Side-chain swaps in a nanobody against a DUF465 protein

The target is a bacterial DUF465 domain-containing protein.

Target sequence: MVNSNSFGKLQVQLCELKLEERRVKSDITKLVKNKQMIDFYQAQQLNSQKASLKNKIQKLETLINPNIIA

Starting nanobody, numbered sequentially along the chain: QVQLQESGGGLVQAGGSLRVSCAASGRIFRFSDVAWFRQAPGKEREFLAAMSDDGVTSYGDSVRGRFTISRDYAKNSVDLQLDGLRPEDTAVYYCAAILIQEEGGELDFSFYWGQGTQVTVSS

The two are predicted to dock like this:
Amino acid sequence: MVNSNSFGKLQVQLCELKLEERRVKSDITKLVKNKQMIDFYQAQQLNSQKASLKNKIQKLETLINPNIIA
Amino acid sequence: QVQLQESGGGLVQAGGSLRVSCAASGRIFRFSDVAWFRQAPGKEREFLAAMSDDGVTSYGDSVRGRFTISRDYAKNSVDLQLDGLRPEDTAVYYCAAILIQEEGGELDFSFYWGQGTQVTVSS
């Protein structure tokens, strides 16, 4: 449930989540550029972070703009 | 989509051996890095062994010298030979695979888990 007092806070929260997603994608790129074997613990951690952030971002985007997933 | 299938689990007496296998549907398994993990009830998944697509291997400290990872190109599978089994090796054994790919000019990866196979070691 969204009202005018909280709408700006939702937009800030979305921006923060997108910045964090950019950091995770950068970390994935660094991990993959290693020529040797990929560290499976680190890959698992990054994969989980990527999935979690994708879910949080999509939920917040749906709350802010319900027609975004047409 | 890649689906991983473990097999070869079962019940074995202490000191015995098992061979668990990880096979994938589709043709891309030959080019993936593959690892084996295990998880006992109430514990976190523990790394056991990994093999890169070009054959480099790595082992966890707890299983070094007892477990051997190998790739069977004819079966398109990655196997883990479990020797000298102890009751504390009882767990669900999972394989995982990482396929590196490029998306939009950036390197990324796809990470896949198998469903797991139960290994039970009796005393």

All structures and binding outcomes described here come from computation, and none has been measured.

The first candidate is F111->H in the binder's CDR3, where the phenylalanine rests against target F40, A43, Q44 and N47. It is predicted to bind worse than the starting design, which remains the parent sequence. The modelled complex is too uncertain to give contacts, but a smaller, more polar ring may be a poor partner for target F40 and A43.

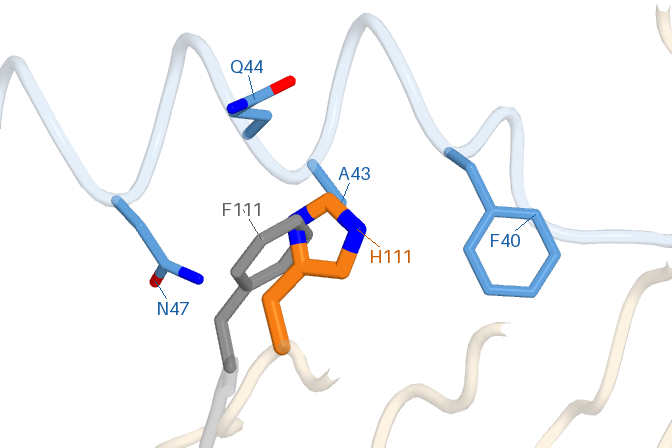
F111->H with the old side chain in gray, the new one in orange, and target F40, A43, Q44 and N47 in blue. Throughout, dashed lines are the polar contacts of just the one model drawn; only those that persist from model to model count as bonds in the text.

F109->W enlarges a CDR3 ring that lies against target I28, V32, A43 and N47. The swap is computed to be unfavorable and is dropped. The tryptophan cannot be placed reliably, so it is only a guess that the indole is too large for the space between these helical residues.

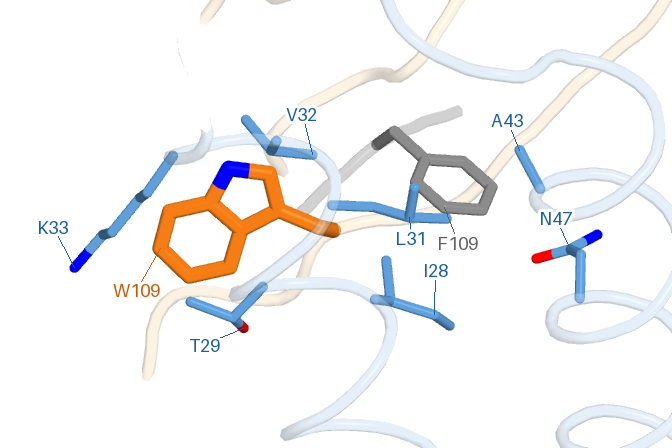
F109->W among target I28, V32, A43, N47 and their neighbors.

I100->F puts an aromatic ring in CDR3 where isoleucine touches target V32 and I38. Predicted affinity rises, and this candidate becomes the parent sequence. F100 keeps the same partners. Elsewhere, binder I98 gains target A43, while binder F109 gains target I38 and a backbone hydrogen bond to K50 but leaves N47. Binder F47 and A50 stop packing against target Y41 and F40, respectively. The broader ring probably covers the aliphatic patch more fully and helps seat the rest of CDR3.

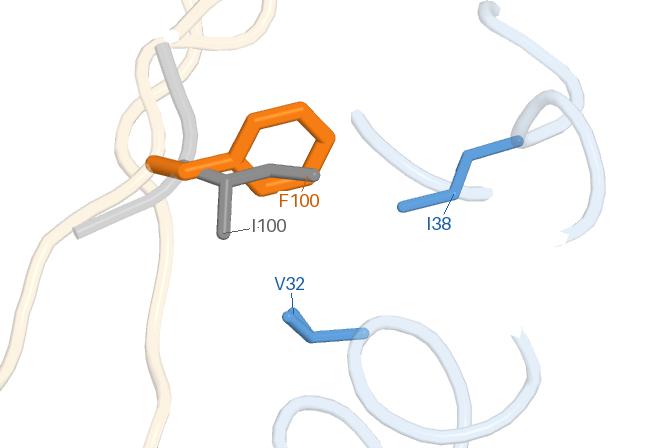
I100->F beside target V32 and I38.

L107->R introduces a charge at a CDR3 position that leans on target V32 and hydrogen-bonds to T29 through its backbone. The swap is predicted to destabilize the complex, so leucine stays. No dependable binding geometry emerges. Arginine may cover V32 poorly, and the nearby target K33 could repel it.

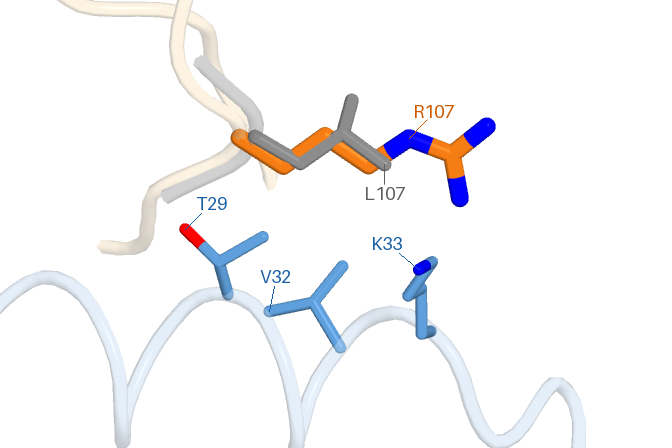
L107->R with target T29, V32 and K33.

F109->Y adds a hydroxyl to the CDR3 ring that now contacts target I28, V32, I38 and A43, with a backbone hydrogen bond to K50. Predicted affinity falls, and the parent sequence stands. Tyrosine keeps I28, V32 and A43, reaches L31 and hydrogen-bonds to the A43 backbone, but loses I38 and the K50 bond. Binder E103 gains a salt bridge to target K50. Accommodating the hydroxyl seems to shift the ring at a cost that the new polar contacts do not repay.

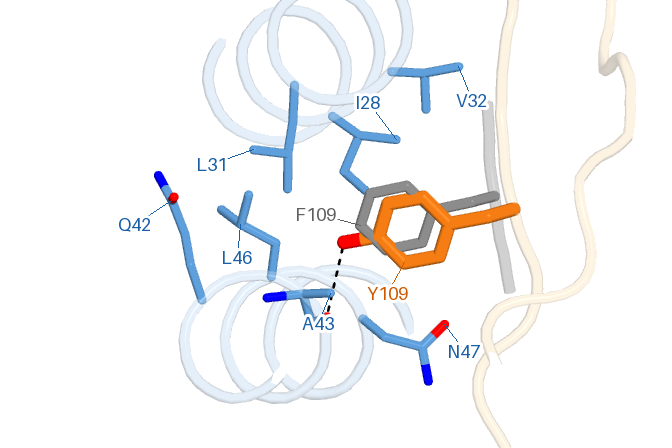
F109->Y surrounded by target I28, L31, V32, Q42, A43, L46 and N47.

L107->M offers an unbranched hydrophobic side chain where the CDR3 leucine meets target V32 and bonds through its backbone to T29. This candidate is predicted to bind worse and is set aside. Its placement on the target is uncertain. Since both methionine and arginine fall short, charge is unlikely to be the whole explanation, and leucine's compact, branched shape may matter.

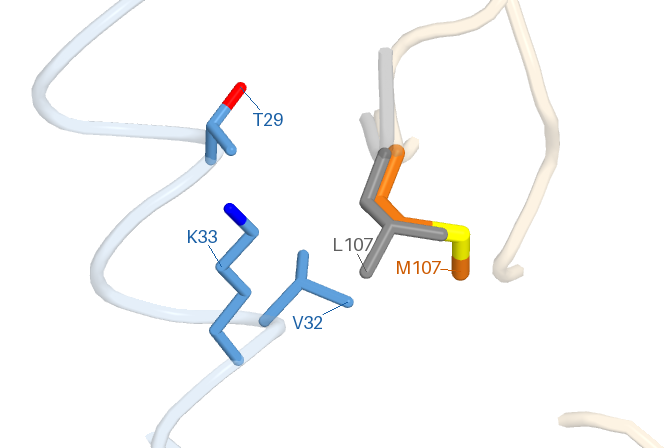
L107->M near target T29, V32 and K33.

A97->R places a long, charged side chain at the base of CDR3, where alanine only grazes target F40. The swap is predicted to be severely damaging and is discarded. There is no trustworthy model of its contacts. This position usually has little room within a nanobody, so arginine could disturb the neighboring binder residues A96 and I98, which both contact F40.

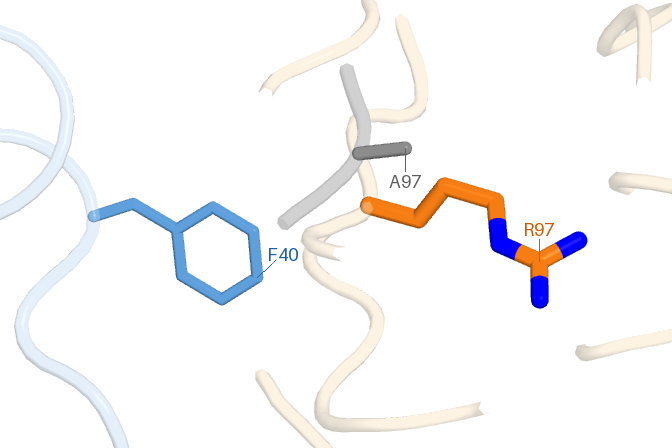
A97->R next to target F40.

E103->D shortens an acidic CDR3 residue that makes only slight contact with target K25. It is predicted to be tolerated, with essentially no change, and the parent sequence keeps glutamate. Aspartate forms a salt bridge with K25. Such a pair may add little if it is exposed, because water competes for both charges.

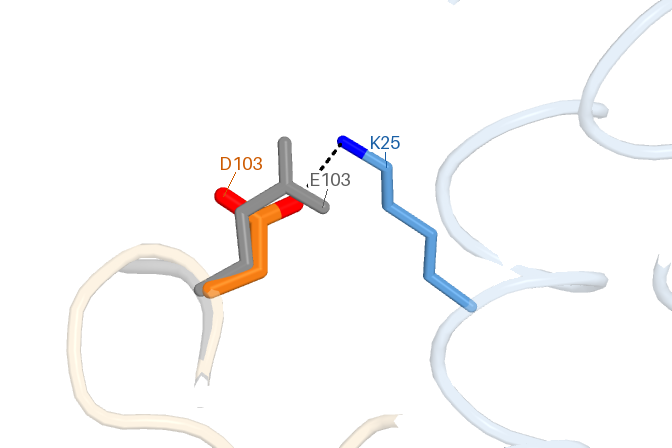
E103->D alongside target K25.

V56->R replaces a small hydrophobic CDR2 residue that sits against target M37. The swap is predicted to be advantageous and joins F100 in the parent sequence. Arginine gives up the M37 packing and hydrogen-bonds to the backbone of target K35. Its length probably lets it reach a free carbonyl in this target loop, an interaction that a valine side chain cannot make.

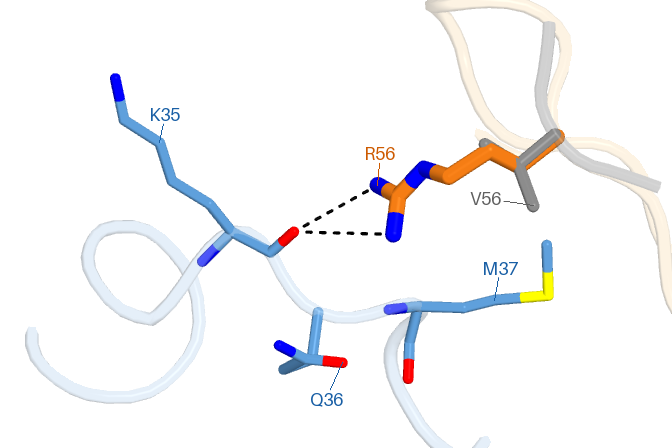
V56->R with target K35, Q36 and M37.

F100->Y adds a hydroxyl to the CDR3 ring covering target V32 and I38. Predicted affinity falls sharply, and phenylalanine is retained. Tyrosine touches the same residues, so the contacts do not explain the loss. One possibility is that the hydroxyl sheds water without finding a partner, a cost that neither isoleucine nor phenylalanine pays.

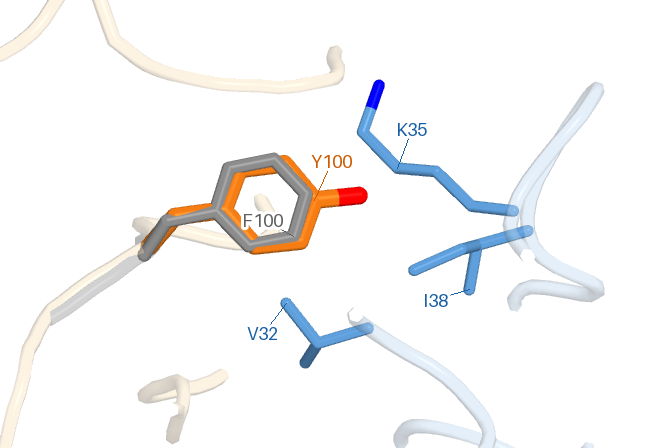
F100->Y near target V32, K35 and I38.

F109->H puts an imidazole at the CDR3 position that contacts target I28, L31, V32, I38 and A43 and bonds through its backbone to K50. The result is computed to be strongly unfavorable, leaving the parent sequence unchanged. The prediction settles on no reliable arrangement. Histidine is likely too small and polar for a pocket lined with aliphatic side chains.

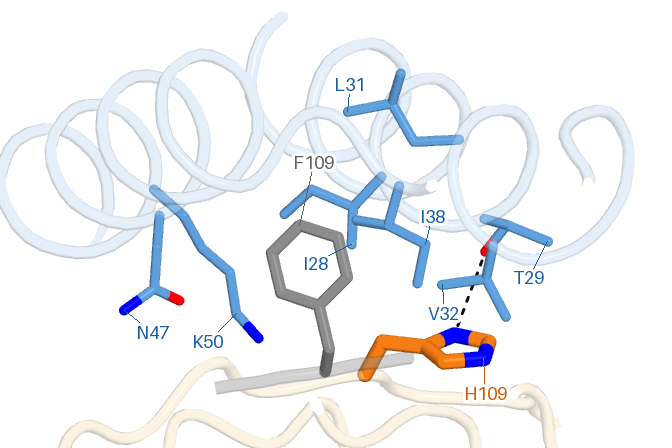
F109->H among target I28, L31, V32, I38, K50 and nearby residues.

A50->G removes a CDR2 methyl group that lies at the fringe of target M37 and F40. The candidate is predicted to bind much worse and is not kept. Glycine stays marginally in touch with M37 and loses F40, although binder F47 gains packing and a backbone hydrogen bond with target Y41. So small a lost contact hardly accounts for the outcome, and glycine may also loosen the strand leading into CDR2.

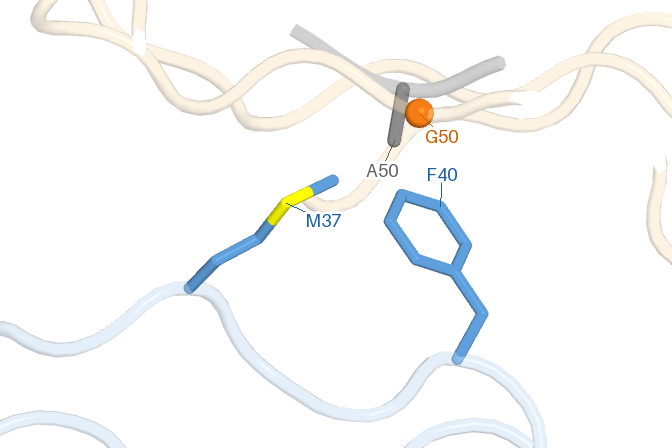
A50->G beside target M37 and F40.

A35->G removes a CDR1 methyl group that presses against target F40. This swap is predicted to stabilize the complex and is carried forward with F100 and R56. G35 only brushes F40, while binder A50 now packs against that ring and binder D33 no longer does. The extra room plausibly lets F40 settle into a better position, closer to A50.

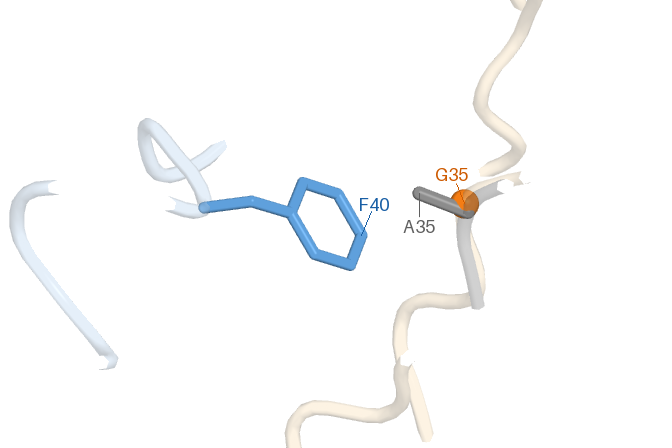
A35->G next to target F40.

V34->M lengthens the adjacent CDR1 residue, which has little contact with target F40. It is predicted to be highly damaging, so valine stays. Methionine is just as peripheral to F40, but binder D33 returns to that ring, and binder F109 loses target V32 and I38. Position 34 typically points into the nanobody core, where added bulk could displace the binding loops.

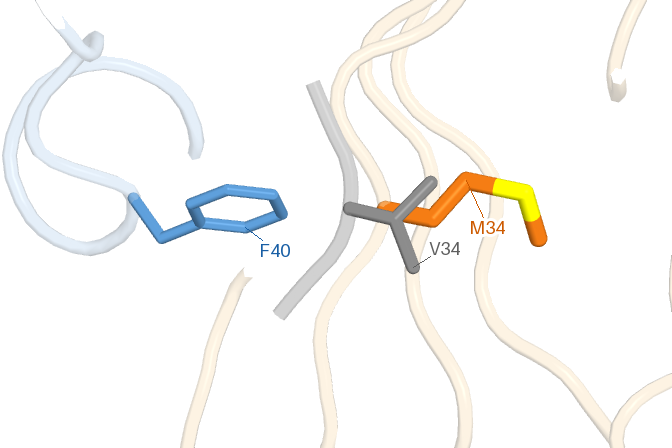
V34->M with target F40.

D33->S removes a CDR1 charge at the edge of target M37, I38 and F40. Predicted affinity falls steeply, and the swap is dropped. Serine packs against F40, binder F47 gains packing and a backbone hydrogen bond with target Y41, and binder F109 trades target I38 for N47. Binder L107 also loses its backbone bond to target T29. The pattern suggests that the target shifts toward the framework at the expense of its fit with CDR3.

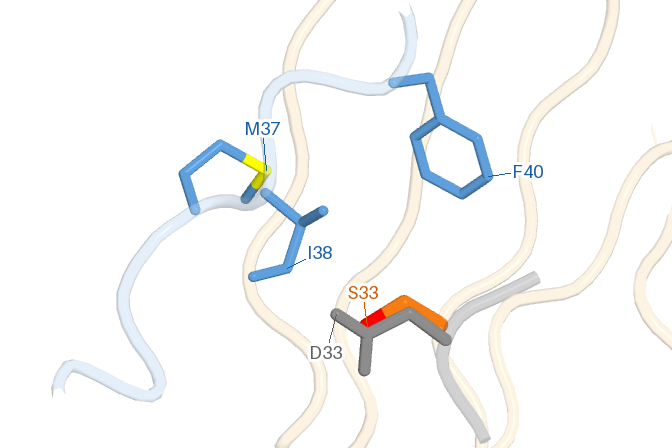
D33->S near target M37, I38 and F40.

F111->L substitutes an aliphatic side chain for the CDR3 ring that spans target F40, A43, Q44 and N47. The swap is computed to be very unfavorable and is not adopted. Leucine retains only F40 and Q44. Binder A50 loses target F40, binder W113 loses target Q44, and binder F109 loses its bond to target K50. New polar contacts link binder D33 to the target I38 backbone and binder E103 to K50. Hydrophobicity alone appears insufficient without the reach of a flat ring.

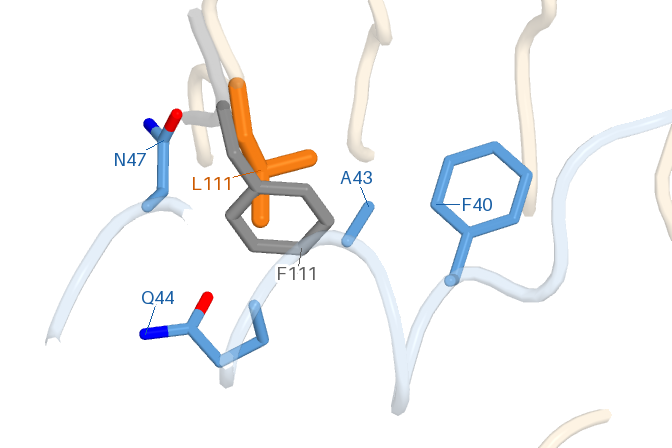
F111->L with target F40, A43, Q44 and N47.

F109->I puts a branched aliphatic residue where the CDR3 phenylalanine now touches target I28, L31, V32, I38, A43 and L46, with its backbone bonded to K50. The candidate is predicted to bind far worse than the parent sequence, which is kept. Isoleucine preserves the K50 bond but packs only against I28 and A43. Binder D108 gains packing with K50, and binder L107 loses its bond to target T29. Together with the tryptophan, tyrosine and histidine results, this suggests a pocket matched to a nonpolar ring of phenylalanine's size.

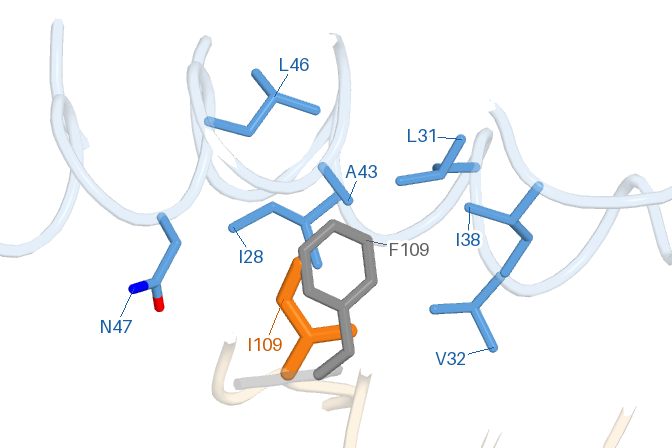
F109->I amid target I28, L31, V32, I38, A43, L46 and N47.

F111->H is tried again, now alongside G35, R56 and F100, with the CDR3 phenylalanine still against target F40, A43, Q44 and N47. It is predicted to destabilize the complex greatly and is rejected. Histidine keeps Q44 and N47 and hydrogen-bonds to N47 through both backbone and side chain, but loses F40 and A43. The backbone bond of binder F109 moves from target K50 to N47, binder D33 bonds to the target I38 backbone, and binder E103 pairs with K50. As with leucine, added polar contacts apparently cannot replace the lost nonpolar packing.

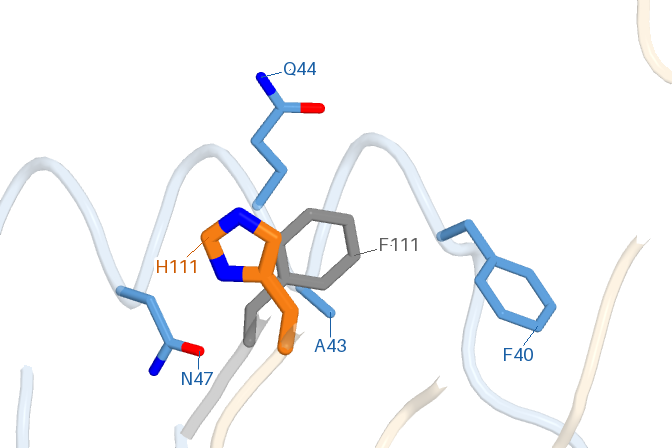
F111->H beside target F40, A43, Q44 and N47.

The best design overall carries A35->G, V56->R and I100->F. It is predicted to bind far better than the starting nanobody, with moderate confidence in the modelled interface.

Final sequence: QVQLQESGGGLVQAGGSLRVSCAASGRIFRFSDVGWFRQAPGKEREFLAAMSDDGRTSYGDSVRGRFTISRDYAKNSVDLQLDGLRPEDTAVYYCAAILFQEEGGELDFSFYWGQGTQVTVSS

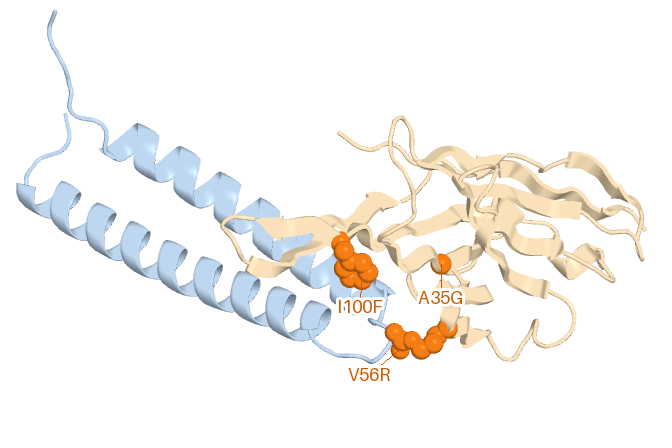
The whole final complex, with the target in pale blue, the binder in pale orange, and the changes A35->G, V56->R and I100->F as orange spheres.

The predictions favor a binder that covers this target's hydrophobic surface with closely fitted nonpolar side chains, mostly from CDR3. Binder F109 fills the pocket formed by target I28, L31, V32, I38, A43 and L46. Binder F111 spans target F40, A43, Q44 and N47, and binder F100 covers target V32 and I38. Phenylalanine is preferred over every alternative tried at these positions. Leucine is favored at binder position 107, where it lies against target V32 and K33 and bonds through its backbone to T29.

Target F40 sits in a cradle of binder F37, A50, A96, I98 and F111. Here the predictions favor glycine at binder position 35 but alanine at 50, so trimming has to be judged site by site. At the rim, they favor arginine at binder position 56, reaching the target K35 backbone. Binder D108 and E103 pair with target K50 and K25, respectively, and either acid is tolerated at 103.

The predictions argue against hydroxyls on binder rings 100 and 109, histidine or smaller aliphatic residues at 109 and 111, tryptophan at 109, and long flexible side chains at 107. They also favor keeping binder D33, V34 and A97, where the swaps tried are computed to be very costly even though these residues scarcely contact the target. Extra hydrogen bonds and salt bridges bring no net predicted gain in the candidates that give up part of the central hydrophobic fit.